# Shaping a nanobody against a Brevundimonas acetyltransferase

The target is a GNAT family N-acetyltransferase from Brevundimonas, or possibly one domain of it.

Target sequence: MTIHTPRPPADDGDWTLLQSRIDRSFWQWDRRREPGAPVLSRFVILRPPERLDYDTFDEAEAMFEAMEE

The site spans several strands, which carry target Gln28, Asp30 and Val39 through Phe43, along with nearby loops and a helix bearing Phe57, Asp58 and Glu61. The binder is a 120-residue nanobody with binding loops CDR1, CDR2 and CDR3.

Starting sequence: QVQLQESGGGLVQPGGSLRLSCTASESFSSVVYVGWYRQISGKERELVARIRISTGKIDYSDSVKGRFTITRDNTKNTVYLQMNSLKRGDTAVYYCNALAYGRGEFLSIWGQGTQVTVSS

Predicted complex (target, then binder):
């Protein structure tokens, strides 16, 4: 039933949608420091106008699941 | 550094099946999740299916539940995506990803992608 894909933040890097709800989305944000370097991953929850950034996957996932619509 | 090699994409009719493979150059010992992601033309890349290595927990996106199955062959460092009942809306580039954790950081290893086209 998803007919609308939420938009990621405009920040530089590659954004991957991990999960969405009616009011919020959970993203992986990937950046390289330089060509050939490892891709660093961060985790972001968007619930407009709020944005929550996390360094750890489990903390982000727990928050995403705990948030009420 | 771990490298991922994807295979199995191609052209298939609606209702058809394909099996994607992703082989890692070394074991998944530091990997938290391994799985499949896709980018439908004009859209952001999105989760399709992933396995948490430590527990075996599997997550599927709602759009593929009941049609796609992710499995892992520990002896070959390989993860598979069995795609059944394919629909035109499944047309996308499919990527394998391993999310690793080490030294306080999460690192992603992405494959180059394999095209799946569902068309009659």
């Amino acid at each position: 039933m998803t007919i609308h894909t939420p938009r990621p933040p405009a920040d530089d890097g590659d954004w991957t949608l991990l999960q969405s709800r009616i009011d919020r989305s959970f993203w992986q944000w990937d950046r390289r420091r330089e060509p050939g370097a490892p891709v660093l991953s961060r985790f972001v929850i968007l619930r407009p106008p709020e944005r929550l950034d996390y360094d750890t996957f489990d903390e982000a996932e727990a928050m995403f699941e705990a948030m009420e619509e | 550094q771990v490298q991922l090699q994807e295979s199995g994409g191609g052209l298939v009719q609606p209702g058809g099946s394909l099996r994607l493979s992703c082989t890692a150059s070394e074991s998944f010992s530091s990997v938290v999740y391994v799985g499949w992601y896709r980018q439908i033309s004009g859209k952001e890349r999105e989760l399709v299916a992933r396995i948490r290595i430590s527990t075996g927990k599997i997550d599927y996106s709602d759009s593929v539940k009941g049609r796609f199955t992710i499995t892992r062959d520990n002896t070959k460092n390989t993860v598979y995506l069995q795609m059944n009942s394919l629909k035109r809306g499944d047309t996308a580039v499919y990527y394998c990803n391993a999310l690793a954790y080490g030294r306080g950081e999460f690192l992603s290893i992405w494959g180059q992608g394999t095209q799946v086209t569902v068309s009659s």

Numbering runs sequentially along each chain and follows no antibody scheme. However plausible, the structures and binding effects here are all computed, not measured. Each step modifies the reference, meaning the best design so far, and is compared with it.

## The binding loops

Problem 1. Describe the change in predicted affinity resulting from F28L.

Solution. Predicted affinity rises, and the variant becomes the reference. Neither phenylalanine nor leucine at this CDR1 position makes lasting contact with the target, so the contacts do not explain the gain.

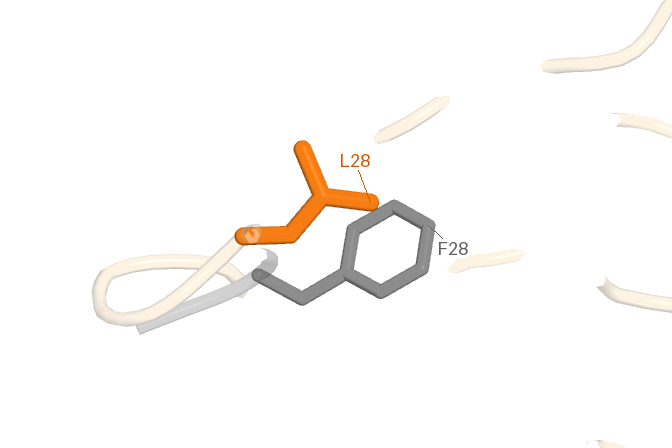
F28L is shown with the old side chain gray and the new one orange; target residues, blue in other close-ups, are too distant to appear. Here and below, any dashes link polar atoms that lie close in one sampled model; the text goes by what most predictions agree on, which may be fewer bonds.

Problem 2. Does the E105Y + S108E variant lose affinity for the target?

Solution. Yes, much of the predicted affinity is lost, and the reference stays. In its CDR3, Glu105 forms a salt bridge with target Arg33 and rests against Leu40. Binder Ser108 hydrogen-bonds to target Gln28, Asp30 and Ser41, and pairs its backbone with that of Val39. The variant cannot be placed reliably on the target. Tyrosine gives up the charge that suits Arg33, and glutamate may crowd and repel Asp30, so either change could be responsible.

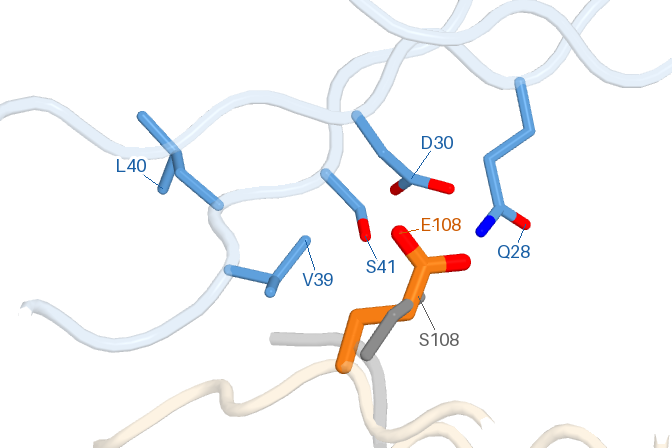
S108E is overlaid on the reference pose beside target Gln28, Asp30, Val39 and Ser41.

Problem 3. Can you tell how binding shifts, if at all, with D59N?

Solution. Predicted binding shifts downward, so the change is dropped. Asp59 in CDR2 sits near the similarly charged target Glu61, whereas asparagine only grazes it. Removing an apparent repulsion sounds helpful, and the contacts leave the loss unexplained.

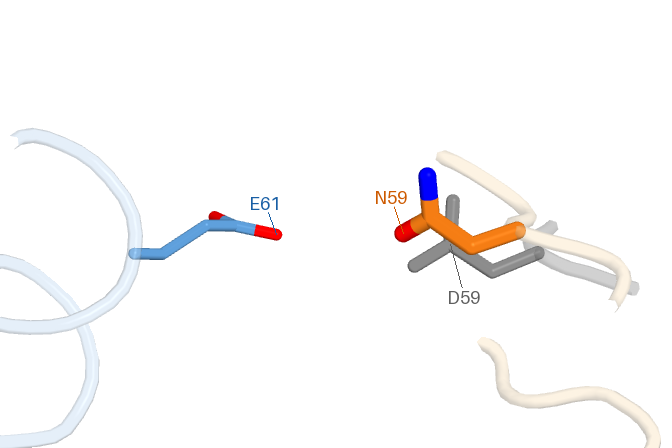
D59N is shown beside target Glu61.

Problem 4. What is the effect of N97L + L107F on binding, in brief?

Solution. Strongly negative, as modelled, and neither change is kept. In CDR3, position 97 just brushes target Gln28 before and after, and Phe107 lies against target Pro38 and Leu40 as leucine does. Binder Phe106, however, loses its packing against target Ser41. The loop may settle differently, but we cannot assign that to either change.

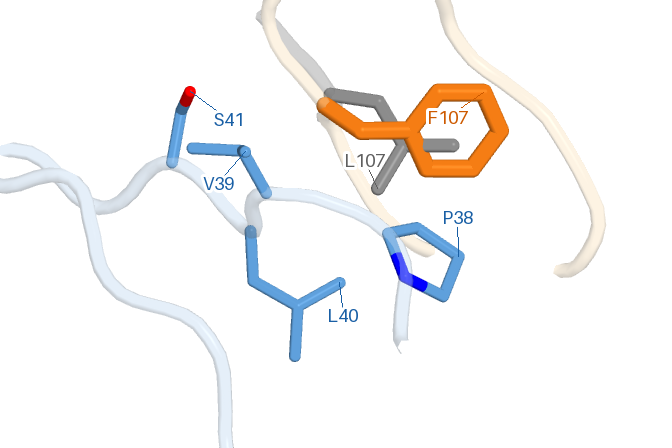
L107F is shown with target Pro38, Val39, Leu40 and Ser41.

## CDR3 and the target's strands

Problem 5. What is your best estimate: does Y33E + S108L strengthen, weaken or preserve binding?

Solution. It greatly weakens binding, by this estimate, and is set aside. In the reference, Tyr33 of CDR1 leans on target Phe57, while the variant has no dependable bound structure. Glutamate would put a charge against that nonpolar ring, and leucine lacks the hydroxyl that binder Ser108 offers its polar neighbours. Both are plausible costs.

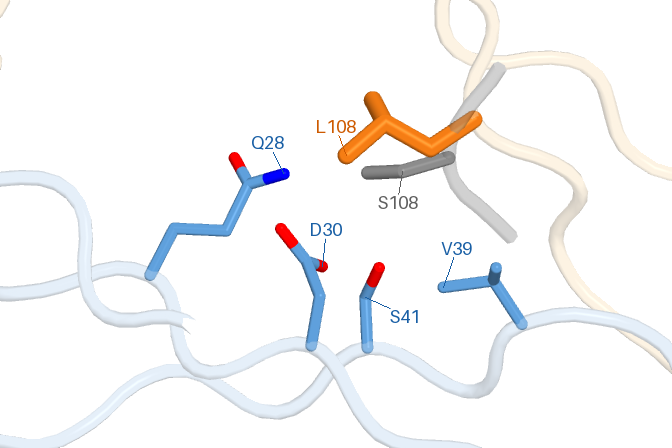
S108L is shown with target Gln28, Asp30, Val39 and Ser41.

Problem 6. Describe what S108D does to predicted affinity.

Solution. Predicted affinity falls sharply, so serine stays. Its hydrogen-bond network gives way to a complex too uncertain to read, and this time position 108 alone is responsible. Aspartate may repel target Asp30, but it is also larger than serine and cannot donate a side-chain hydrogen bond. The spot probably suits a small, neutral donor.

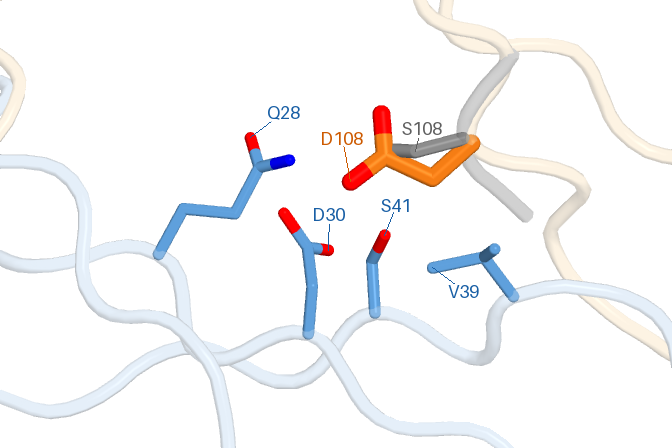
S108D is overlaid on the reference pose near target Gln28, Asp30, Val39 and Ser41.

Problem 7. Does the Y33R + L99I + F106W + S108V variant lose affinity?

Solution. Yes, the predicted loss is large, and the reference stands. Its Leu99 contacts target Phe43, and its Phe106 nestles among target Ser41, Phe43, Thr56 and Phe57. No trustworthy placement emerges for the variant. Tryptophan may be too bulky here, but the other changes reshape position 99, charge position 33 and remove the hydroxyl at 108, so the causes are entangled.

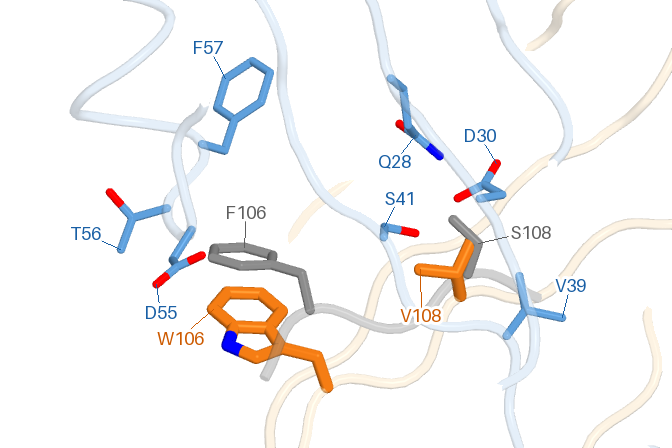
F106W + S108V is overlaid on the reference pose, with target residues including Asp30, Ser41, Thr56 and Phe57.

Problem 8. How does binding shift, if at all, with D59Y + S108D?

Solution. It shifts far downward in the prediction, and both changes are discarded. The variant replaces the aspartate near target Glu61 and the serine bonded to target Asp30, and its position on the target is uncertain. S108D alone already causes a large predicted loss, so we learn little about tyrosine at 59.

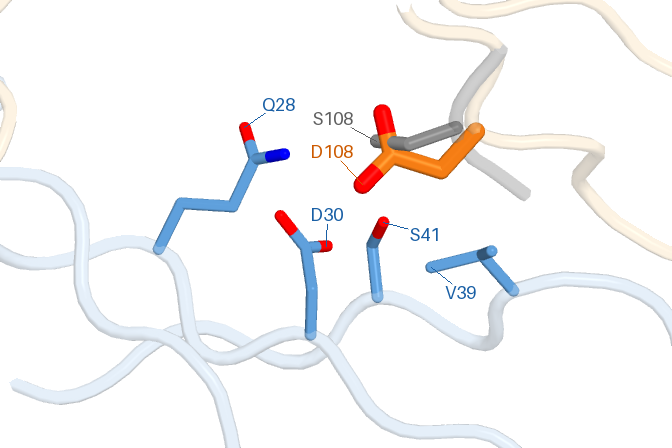
S108D in this variant is overlaid on the reference pose beside target Gln28, Asp30, Val39 and Ser41.

## CDR2 and the target's helix

Problem 9. In brief, what is the effect of D59G + E105L on binding?

Solution. The computed effect is strongly negative, leaving the reference unchanged. Binder Gly59 has no lasting contact, even with target Glu61. Binder Leu105 still touches target Leu40 but cannot form the salt bridge to Arg33, and framework Glu44 loses contact with target Pro8. The missing bridge is a reasonable suspect, though glycine may also loosen CDR2.

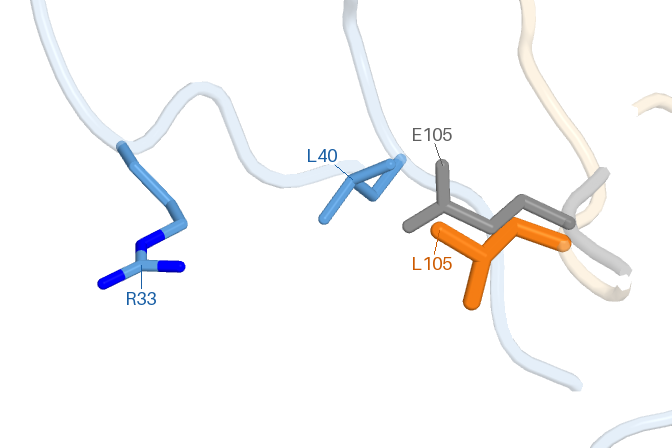
E105L is shown with target Arg33 and Leu40.

Problem 10. Would you estimate that R52K strengthens, weakens or preserves binding?

Solution. It weakens binding, by this estimate, so arginine stays. Both residues form a salt bridge from CDR2 to target Asp58, so charge alone does not explain the difference. Arginine's broad, flat tip may offer better hydrogen-bond geometry than lysine's amine.

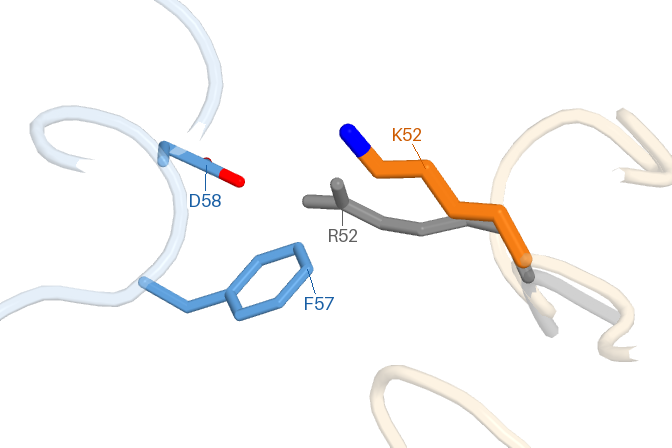
R52K is shown with target Phe57 and Asp58.

Problem 11. Describe the change in predicted affinity resulting from R50Y + D59Y + L99E + F106S.

Solution. Predicted affinity falls steeply, and nothing is carried forward. In the reference, binder Arg50 lies against target Phe57 and forms a salt bridge with Glu61. The variant, whose binding geometry is unresolved, removes that charge, puts an acid by target Phe43 and strips the ring from binder position 106. Any of these could hurt, as could replacing binder Asp59.

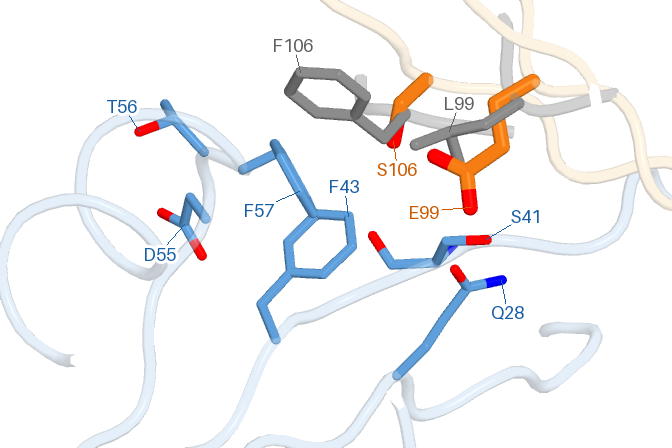
L99E + F106S is overlaid on the reference pose, with target residues including Ser41, Phe43, Thr56 and Phe57.

Problem 12. Does the Y33M variant lose affinity?

Solution. No, predicted affinity is roughly preserved, and the reference keeps tyrosine. Methionine takes over the contact with target Phe57, while binder Phe106 gains one with target Asp55. Position 33 apparently can do without an aromatic ring.

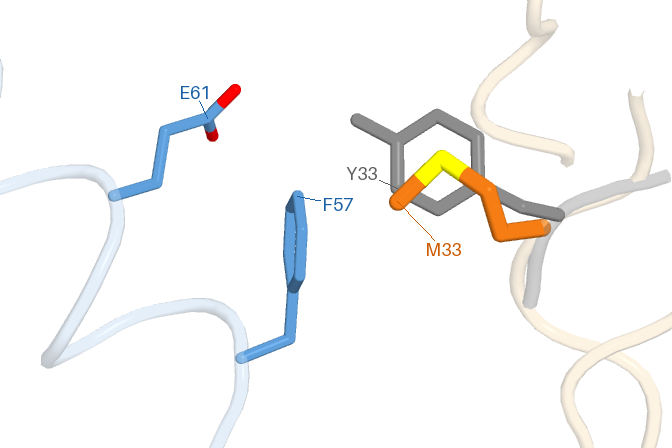
Y33M is shown with target Phe57 and Glu61.

Problem 13. Can you say how binding shifts, if at all, with R50K?

Solution. Modelled binding shifts sharply downward, so arginine is retained. Lysine keeps the positive charge, yet the variant finds no convincing fit. Arginine's reach and flat end probably let it lie on target Phe57 while pairing with Glu61, a double role that lysine may fill poorly.

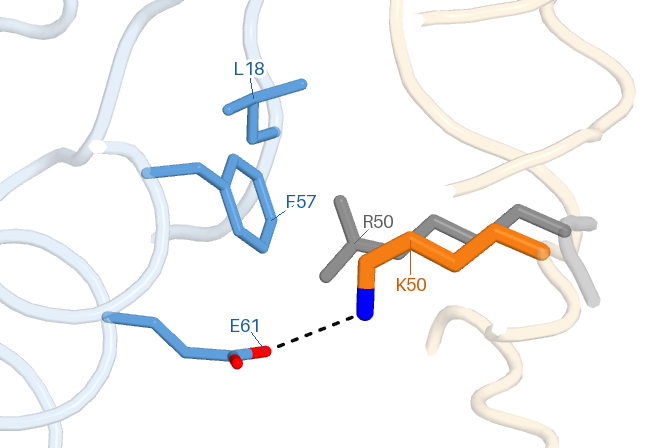
R50K is shown with target Leu18, Phe57 and Glu61.

## The CDR1 and CDR3 surfaces

Problem 14. What is the effect of Y33L + L107Y on binding?

Solution. Positive, as predicted by the modelling, and both changes enter the reference. Binder Leu33 maintains the contact with target Phe57, and binder Tyr107 those with target Pro38 and Leu40. The partners are unchanged, so a closer fit is only an inference, and neither change can claim the gain alone.

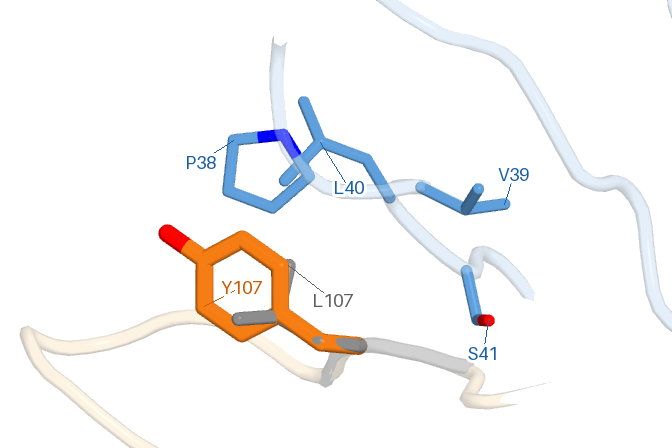
L107Y is shown with target Pro38, Val39, Leu40 and Ser41.

Problem 15. By your best estimate, does V32Y strengthen, weaken or preserve binding?

Solution. It roughly preserves binding, by this estimate, and is not adopted. Val32 in CDR1 has no lasting target contact, whereas tyrosine reaches target Phe57 and Asp58 and hydrogen-bonds to the latter. Added contacts need not bring a net gain, perhaps because polar groups must shed water to make them.

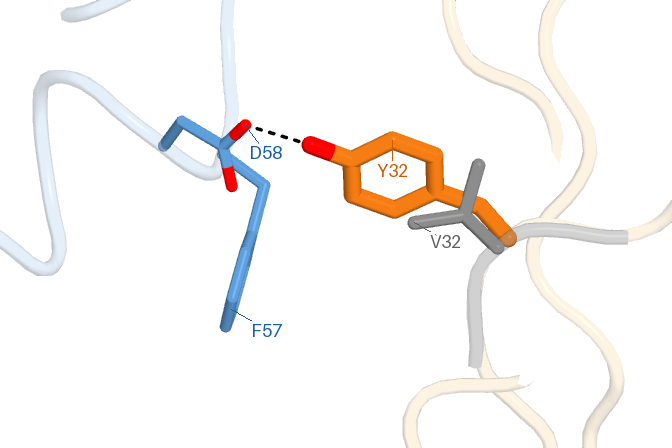
V32Y is shown with target Phe57 and Asp58.

Problem 16. Describe how predicted affinity responds to V32H + Y101F + G102I + R103G.

Solution. Predicted affinity rises, and this variant becomes the reference. Unlike valine, binder His32 hydrogen-bonds to target Asp58. CDR3 positions 101 to 103 make no persistent contact before or after, though they may influence the loop's shape. The new bond may help, but tyrosine also bonds to Asp58 without a gain, so we cannot credit histidine alone.

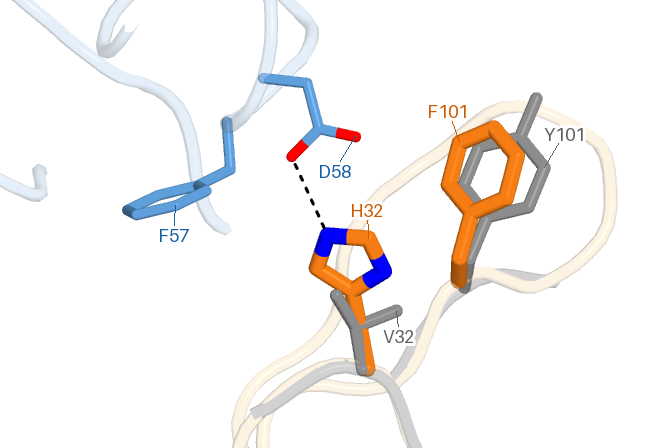
V32H + Y101F is shown with target Phe57 and Asp58.

Problem 17. Does the L33V + F106P variant lose affinity?

Solution. Yes, predicted affinity is lost, and the reference stays. Binder Val33 still meets target Phe57. Binder Pro106 keeps the backbone bond to target Ser41 and touches Ser41 and Phe43, but gives up phenylalanine's contacts with Thr56 and Phe57. Binder Glu105 also leaves target Leu40. These losses may outweigh a new contact from binder Arg52 to target Phe57 and a salt bridge from binder Lys57 to target Glu61, although the changes are not tested separately.

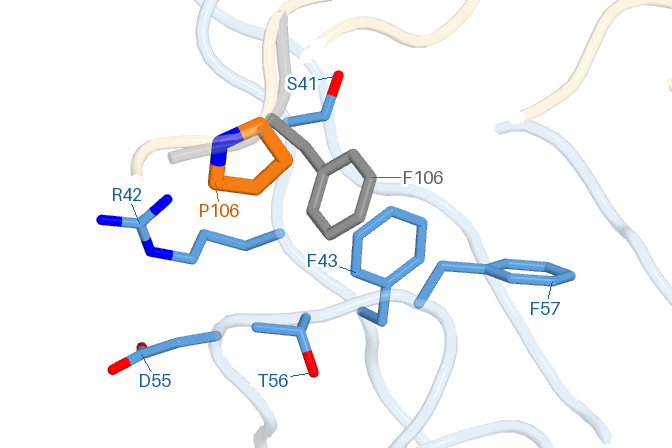
F106P is shown with target residues including Ser41, Phe43, Thr56 and Phe57.

## The whole interface

The best design comes from step 16 and is predicted to bind far better than the start. It carries F28L + V32H + Y33L + Y101F + G102I + R103G + L107Y.

Final sequence: QVQLQESGGGLVQPGGSLRLSCTASESLSSVHLVGWYRQISGKERELVARIRISTGKIDYSDSVKGRFTITRDNTKNTVYLQMNSLKRGDTAVYYCNALAFIGGEFYSIWGQGTQVTVSS

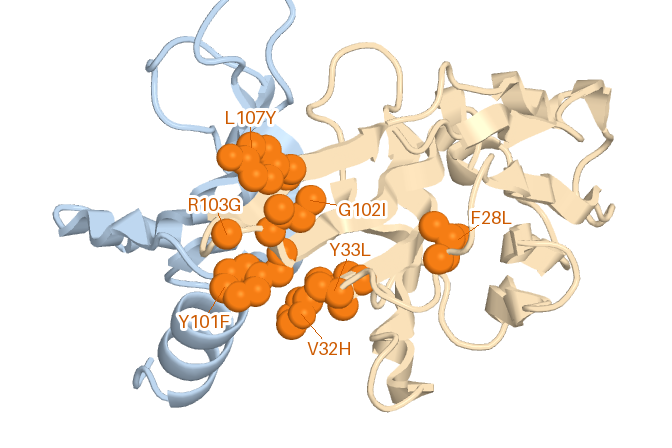
The final complex shows the target in pale blue and the binder in pale orange, with side chains that differ from the start as orange spheres.

What does this target want from a binder? Along its strands, the predictions favor backbone pairing, from binder Arg45 and Leu47 to target Leu17 and from CDR3 to target Val39 and Ser41. They favor a small hydroxyl side chain at binder 108, where every variant lacking serine fares far worse. Binder Leu99 and Phe106 supply nonpolar packing around target Phe43, binder Glu105 pairs with target Arg33 and Arg42, and binder Tyr107 covers target Pro38 and Leu40. The evidence for those four positions comes only from combined changes.

At the helix, the predictions favor arginines at binder 50 and 52 facing target Asp58 and Glu61, and an uncharged, largely nonpolar side chain at binder 33 against target Phe57. Binder position 32 accepts a hydrogen-bonding ring. The changes to avoid, by these predictions, are swapping either arginine for lysine, enlarging or charging Ser108, and replacing Asp59 merely because it sits near a like charge.